The target is a phosphoesterase from Leptotrichiaceae.

Target sequence: MKILLCSDSHKDLNYFYEVIKKENPELIIFAGDHSMDAIEMSYAVDIPFYIVKGNCDYDDYSTKEILELDIESMGKVILTHGHLFNVKLNMNSIYNYGVEKNANYVIFGHTHRQHKSEYRNIFFINPGAIINHEYAIIENGVLEFKGAMI

Starting minibinder sequence: MEEELERLEKRHRFILYIRFKDKGLLDENGEIKPKSKEDLIKILKIIKEIKKRYEKIYYEILR

Computed backbone of the complex, before any changes:
């Protein structure tokens, strides 16, 4: 199963679409900023999305800030933008949250920096920012960071 | 309000463009080019589908 991890599109719908077209994923996970970019993209493509809102999505009243997902190839996934956990400062709060929820993965954004860390057997992944032409792919349990090459 | 609606209309048109392009319904100039009655039906179905999805967003702006 090929899963696209992305975040922080900040209105760059053209690149967002080009990534989707190039990668042709079976599932798209979007970690906010702007949630409406992903919602509207979901109208254009026939691929399921999981979407949370970020700190810039204050006018989106319907999209959740945190999702707890069960994804067969990944197990328990926490999807959040990261701003509620102050991830720009350090990872302590989001690490503790992942442990509290017994997660296998925590997917976040906000920092505009690609990140992979492991804490207590939980993977914490930031795909980077679509606005920076960065994203990530998980396929057959293998994570690959991508960017700038489209 | 007017500025927000204009932005939404631009996004709506862009999403339609992507959908038409993906289905091979545009010519080289980016214009709608039905090659058959079946293509015309596809075009109308896509317009209706996307309009329905944007309809609730439009309602939120107009309230």
């Amino acid at each position: 199963m090929k899963i696209l991890l992305c975040s922080d599109s900040h209105k760059d719908l053209n690149y967002f679409y080009e990534v989707i077209k190039k990668e042709n994923p079976e599932l798209i996970i979007f970690a906010g900023d702007h949630s409406m970019d992903a919602i509207e993209m979901s109208y254009a493509v026939d691929i399921p999305f999981y979407i949370v809102k970020g700190n810039c999505d204050y006018d989106d009243y319907s999209t959740k800030e945190i999702l707890e997902l069960d994804i067969e190839s990944m197990g328990k996934v926490i999807l959040t933008h990261g701003h509620l956990f102050n991830v720009k400062l350090n990872m302590n709060s989001i690490y503790n949250y992942g442990v509290e929820k017994n997660a296998n993965y925590v997917i976040f954004g906000h920092t505009h920096r690609q990140h992979k860390s492991e804490y207590r057997n939980i993977f914490f992944i930031n795909p980077g920012a679509i606005i920076n032409h960065e994203y990530a792919i998980i396929e057959n349990g293998v994570l690959e960071f991508k960017g700038a090459m489209i | 309000m007017e500025e927000e609606l204009e932005r939404l209309e631009k996004r709506h048109r862009f999403i339609l463009y992507i959908r038409f392009k993906d289905k091979g319904l545009l010519d080289e100039n980016g214009e709608i080019k039905p090659k058959s009655k079946e293509d015309l039906i596809k075009i109308l179905k896509i317009i209706k589908e996307i309009k329905k999805r944007y309809e609730k967003i439009y309602y939120e702006i107009l309230r």

All structures and effects on binding described here were computational predictions rather than measurements.

## Variant 1: I18A

I18, in the binder's first helix, rested against target Y17 and A44. The I18A change was predicted to help binding, and it was kept. A18 gave up A44 but held Y17 and added a backbone hydrogen bond to it, while binder F14 also reached that ring. The smaller side chain probably let the helix settle closer.

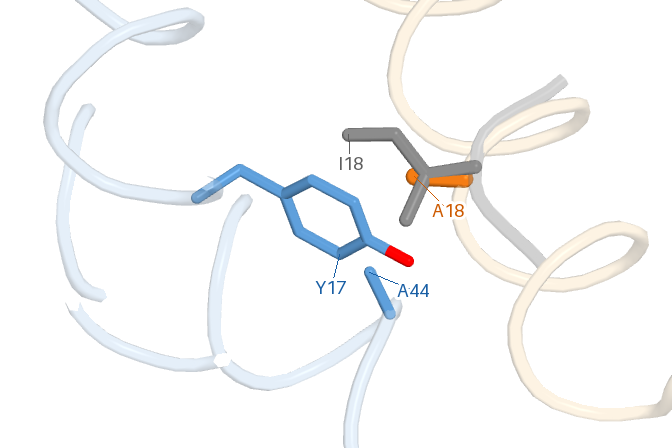
I18A near target Y17 and A44, with the old side chain gray, the new one orange and target residues blue. Dashes in these pictures mark polar contacts in a single prediction; the discussion ignores those that don't recur across predictions.

## Variant 2: D22A

Binder D22 lay near the like-charged target D46. When D22A was compared with the best design so far, the predicted advantage went heavily to the latter. No reliable bound arrangement emerged. Removing a repulsion was evidently not enough, and the contacts did not explain the loss.

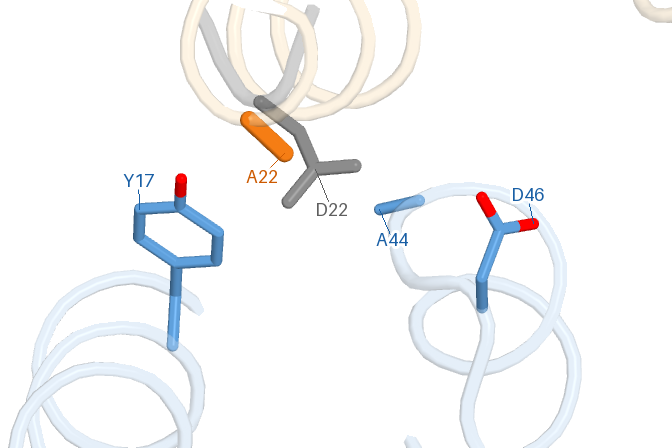
D22A near target Y17, A44 and D46.

## Variant 3: I50V

I50, in the binder's second helix, lay against target Y43. The binder carrying I50V fell far short of the best design so far in predicted binding. It could not be placed confidently on the target, perhaps because valine was too short to support the tyrosine ring.

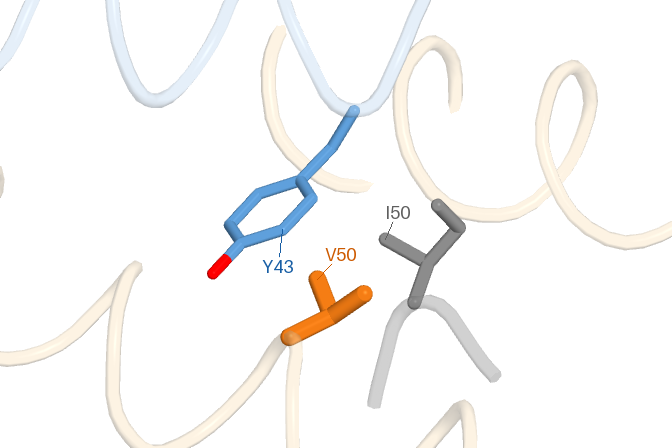
I50V near target Y43.

## Variant 4: I50R

The same isoleucine, touching target Y43, was replaced with arginine. Once I50R was introduced, the design became a much weaker binder in the prediction. Its placement was again uncertain. Arginine offered length, but its charge and flexibility may have suited this aromatic contact poorly.

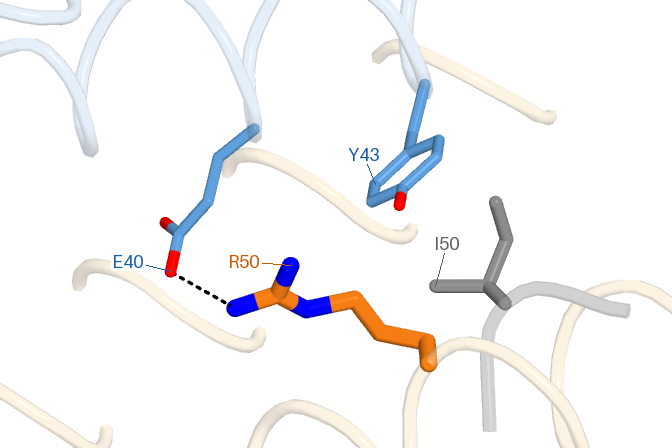
I50R near target E40 and Y43.

## Variant 5: R53F

Binder R53, about a turn further along, also touched target Y43. The R53F change improved predicted binding and was carried forward. F53 spread across target I39, E40 and Y43, while binder E49 gained contact with Y43 and binder Y54 lost it. The phenyl ring probably covered this largely nonpolar patch better than arginine had.

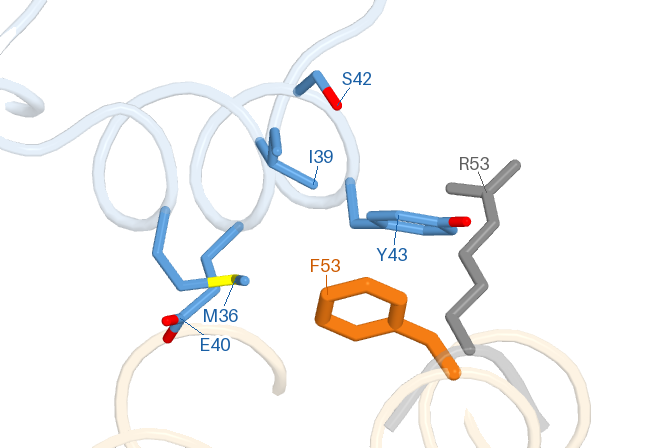
R53F near target M36, I39, E40 and Y43.

## Variant 6: R11Y/K23T/E49M

Binder R11 touched target L13 and formed salt bridges with D37 and E40. Binder K23 paired with target D46, and binder E49 touched target Y43. Against R11Y/K23T/E49M, the best design so far held a large predicted advantage. The variant had no dependable docked structure. Losing positive partners for three target acids was a plausible cause, though no replacement was tested alone.

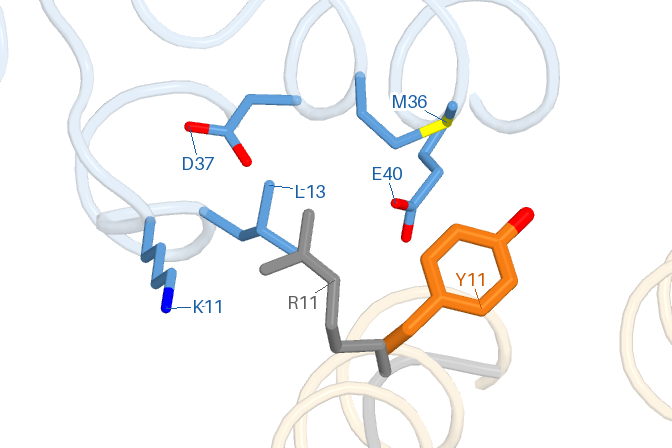
R11Y near target L13, D37 and E40, with the variant laid onto the earlier design's pose.

## Variant 7: R19K/I50F

Binder R19 contacted target A44 and formed a salt bridge with D46, while binder I50 now only grazed target Y43. The binder carrying R19K/I50F was predicted to outperform the best design so far, and took its place.

K19 lay against target Y43 and A44 and hydrogen-bonded to the Y43 backbone. F50 packed against Y43, and both it and binder I46 made backbone hydrogen bonds with that residue, although binder A18 lost its bond to target Y17. Enclosing Y43 from both helices probably helped, but the credit could not be divided between the replacements.

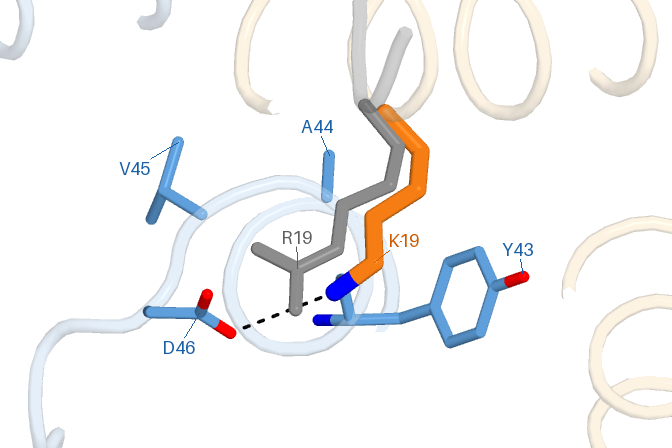
R19K near target Y43, A44, V45 and D46.

## Variant 8: I15L/A18V

Binder I15 touched target L13, E40 and Y43, and binder A18 touched target Y17. With I15L/A18V introduced, the design became a far weaker predicted binder. V18 reached target A44 as well as Y17, but L15 missed Y43. Binder K21 also left Y17 and approached the target's own K21, a like charge. Either replacement could have shifted the helix.

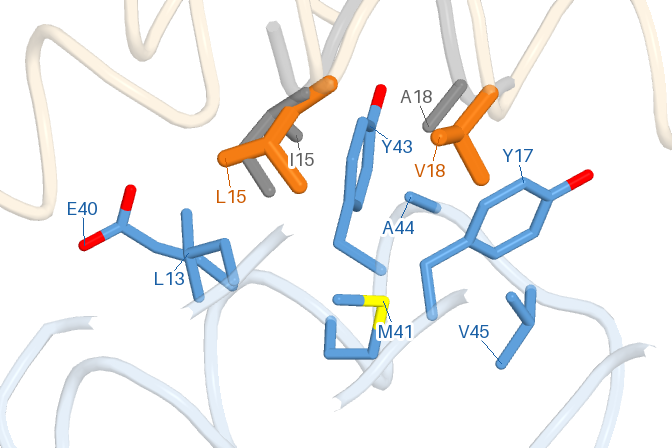
I15L/A18V near target L13, Y17, E40, Y43 and A44.

## Variant 9: A18F/K21Y/R63W

Binder A18 and K21 both touched target Y17, and the binder's terminal R63 lay against target Y61. The A18F/K21Y/R63W change badly hurt predicted binding. Y21 kept the Y17 contact, while W63 only brushed Y61. F18 reached target L13, N14, Y17 and M41, but binder F14 lost its hold on the first three. The new ring seemed to displace an existing one, although its effect was not isolated.

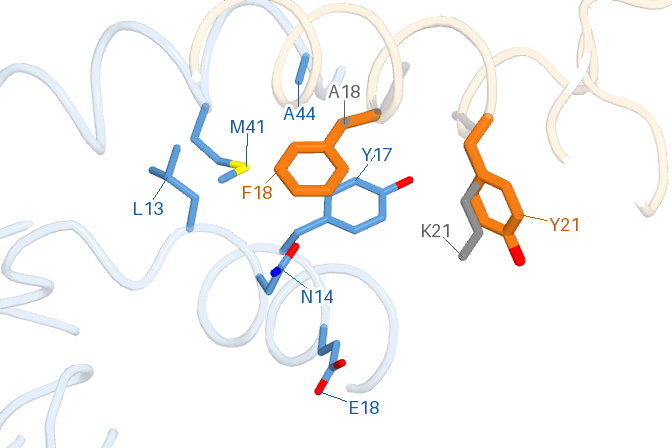
A18F/K21Y near target L13, N14, Y17 and M41.

## Variant 10: E49D/L62D/R63M

Binder E49 grazed target Y43, binder L62 had no consistent partner, and binder R63 touched target Y61. Between E49D/L62D/R63M and the best design so far, predicted binding favored the latter. D49 and D62 engaged the target no more than their predecessors, and M63 scarcely reached Y61. That weakened contact may have mattered, as may a new approach of binder R7 to the like-charged target K11.

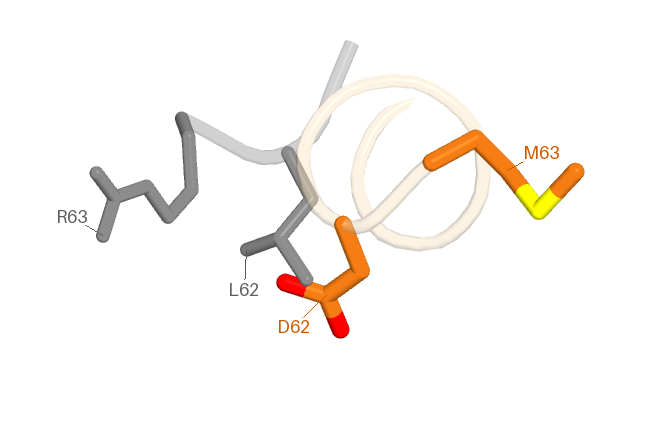
L62D/R63M, with the old binder laid onto the new pose and no target residue close enough to draw.

## Variant 11: I15L

Binder I15, which spanned target L13, E40 and Y43, was now replaced alone. The binder carrying I15L greatly underperformed the best design so far in the prediction. L15 missed Y43, and binder R11, K19 and K21 lost packing against target E40, Y43 and Y17, respectively. Leucine branches one carbon further from the backbone than isoleucine, and that difference in shape apparently unsettled the surrounding helix.

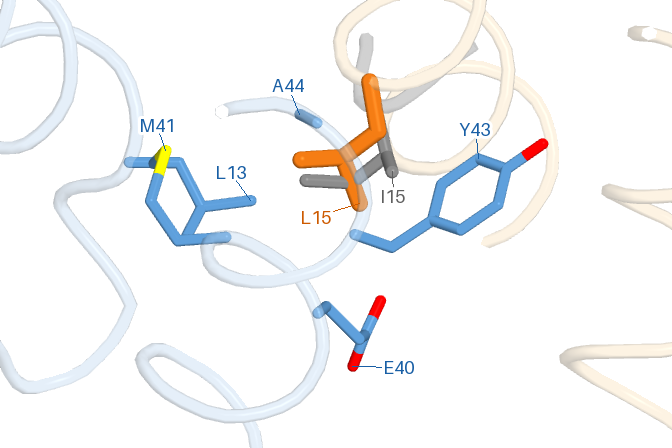
I15L near target L13, E40 and Y43.

## Variant 12: Y54W

Binder Y54 lay against target E40 and hydrogen-bonded to it. Once Y54W was introduced, the design was expected to bind much more weakly. W54 made no lasting target contact, and binder I15 lost target Y43. The bulkier indole probably could not reproduce the bond that the tyrosine hydroxyl offered the carboxylate.

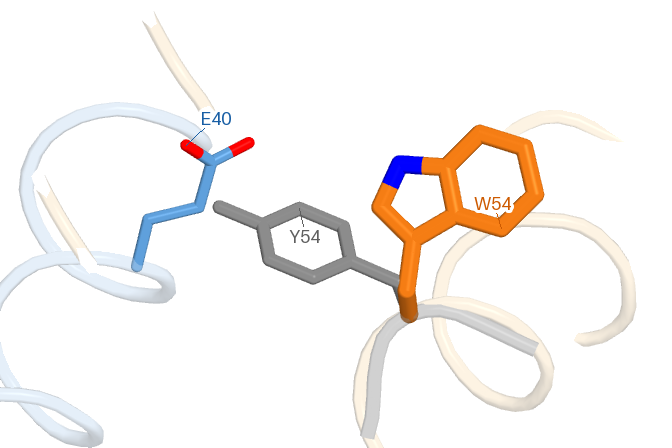
Y54W near target E40.

## Variant 13: K19E

Binder K19 touched target Y43 and A44 and hydrogen-bonded to the Y43 backbone. The K19E change sharply reduced predicted binding. No convincing complex emerged. Glutamate could not donate a hydrogen bond to a backbone carbonyl, and it would probably have been repelled by the nearby target D46.

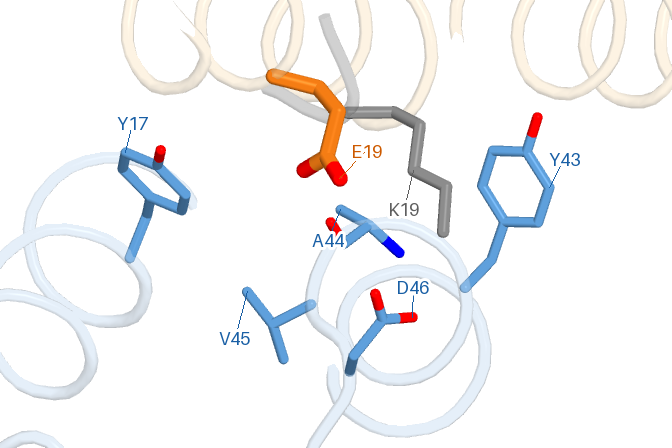
K19E near target Y43, A44 and D46, with the variant laid onto the earlier design's pose.

## Variant 14: K21E/D22I/E49Q

Binder K21 touched target Y17, binder D22 paired with target K21 but sat near target D46, and binder E49 skimmed target Y43. Against the best design so far, the predicted advantage went to K21E/D22I/E49Q, and all three replacements were kept.

E21 took over the salt bridge to target K21 and hydrogen-bonded to Y17. I22 packed against target Y17 and V45, binder A18 regained its backbone bond to Y17, and Q49 remained peripheral. Moving the acid plausibly preserved a charge pair while freeing position 22 for nonpolar contact. Alanine there had come with neither benefit, although these replacements were not tested separately.

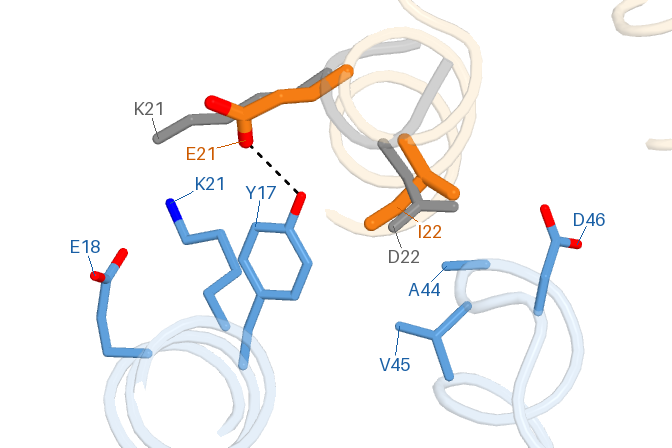
K21E/D22I near target Y17, K21, V45 and D46.

## Variant 15: I15L/I43M

Binder I15 still touched target L13, E40 and Y43, whereas binder I43 had no regular target contact. The binder carrying I15L/I43M was predicted to bind far less well than the best design so far. M43 stayed off the interface. L15 exchanged target Y43 for M41, and binder I46 and F50 lost their backbone bonds to Y43, again suggesting a poor fit for leucine.

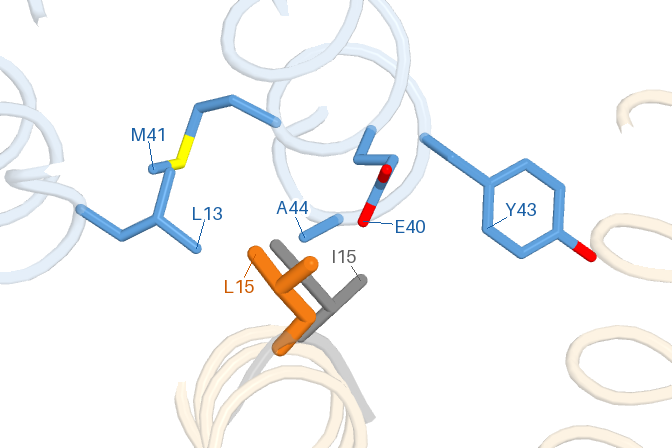
I15L near target L13, E40, M41 and Y43.

## Variant 16: I15L/Y54W

Binder I15 and Y54 both contacted target E40, the former also reaching L13 and Y43. With I15L/Y54W, the design became a much weaker binder by prediction. L15 gained target M41 and A44 but lost Y43, as did binder K19, I46 and F50. W54 hardly touched E40, which bonded to binder H12 instead. Each replacement had been unfavorable alone, and combining them brought no rescue.

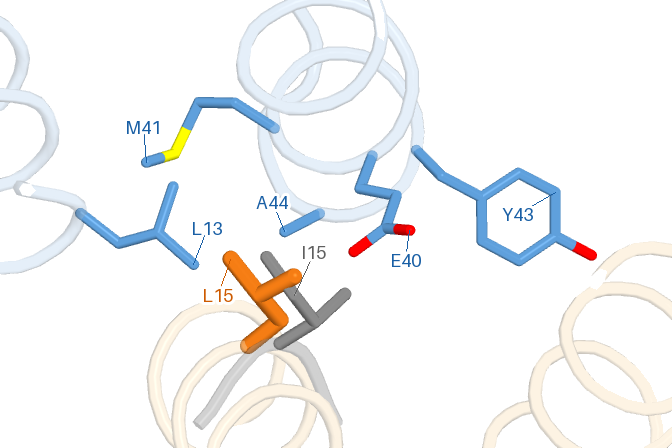
I15L near target L13, E40, M41, Y43 and A44.

## Variant 17: I15L/K45E

The replacement of binder I15, with its contacts to target L13, E40 and Y43, was paired with one at binder K45, which had no stable target partner. The I15L/K45E change hurt predicted binding. L15 again traded Y43 for M41, and E45 did not engage the target. The contacts did not explain why this loss was smaller than in the other I15L variants.

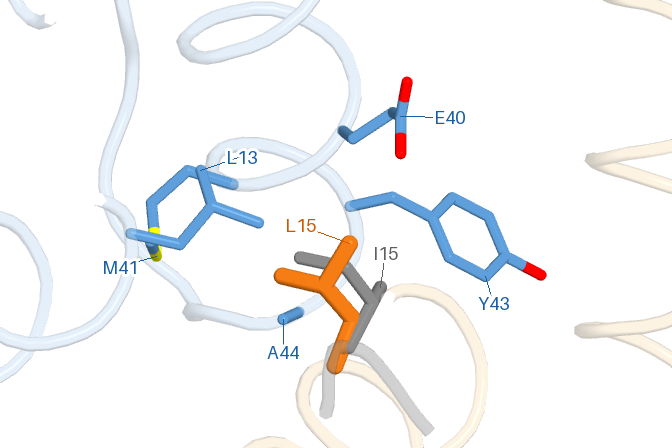
I15L near target L13, E40, M41 and Y43.

## Variant 18: I15L

Binder I15, bridging target L13, E40 and Y43, was replaced alone in the updated design. Compared with I15L, the best design so far had a wide predicted advantage. The variant could not be docked with confidence, supporting the inference that this position needed isoleucine's particular shape.

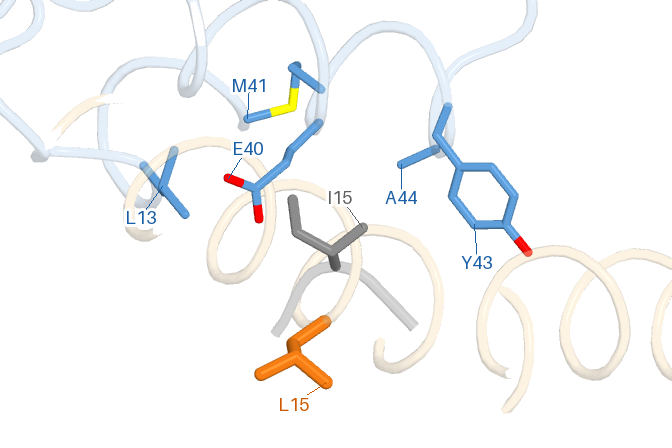
I15L near target L13, E40 and Y43, with the variant laid onto the earlier design's pose.

## What the predictions favored

The best design overall was variant 14, which carried I18A/R19K/K21E/D22I/E49Q/I50F/R53F. It had a confidently modelled interface and was predicted to bind far better than the starting design.

Final sequence: MEEELERLEKRHRFILYAKFEIKGLLDENGEIKPKSKEDLIKILKIIKQFKKFYEKIYYEILR

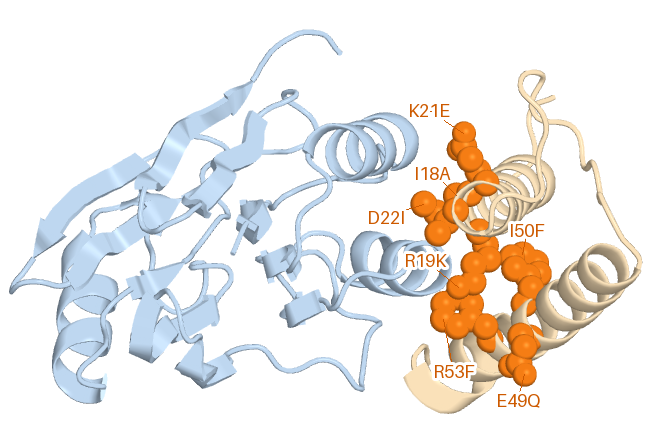
The final complex, with the target pale blue, the binder pale orange and side chains that differ from the start shown as orange spheres.

The predictions favored enclosing target Y43 with binder I15, K19 and the aromatic F50 and F53. Around target Y17, they favored a small residue at binder position 18, leaving room for F14, together with a nonpolar residue at 22 and an acid at 21 facing target K21. The target's acids were matched by positive charges and hydrogen bond donors: binder R11 for D37 and E40, binder Y54 for E40, and binder K19 and K23 for D46.

Single replacements argued against leucine at binder position 15, glutamate at 19, alanine at 22, valine or arginine at 50, and tryptophan at 54. Combined replacements suggested, less firmly, avoiding bulk at 18 and the removal of positive charge at 11 and 23.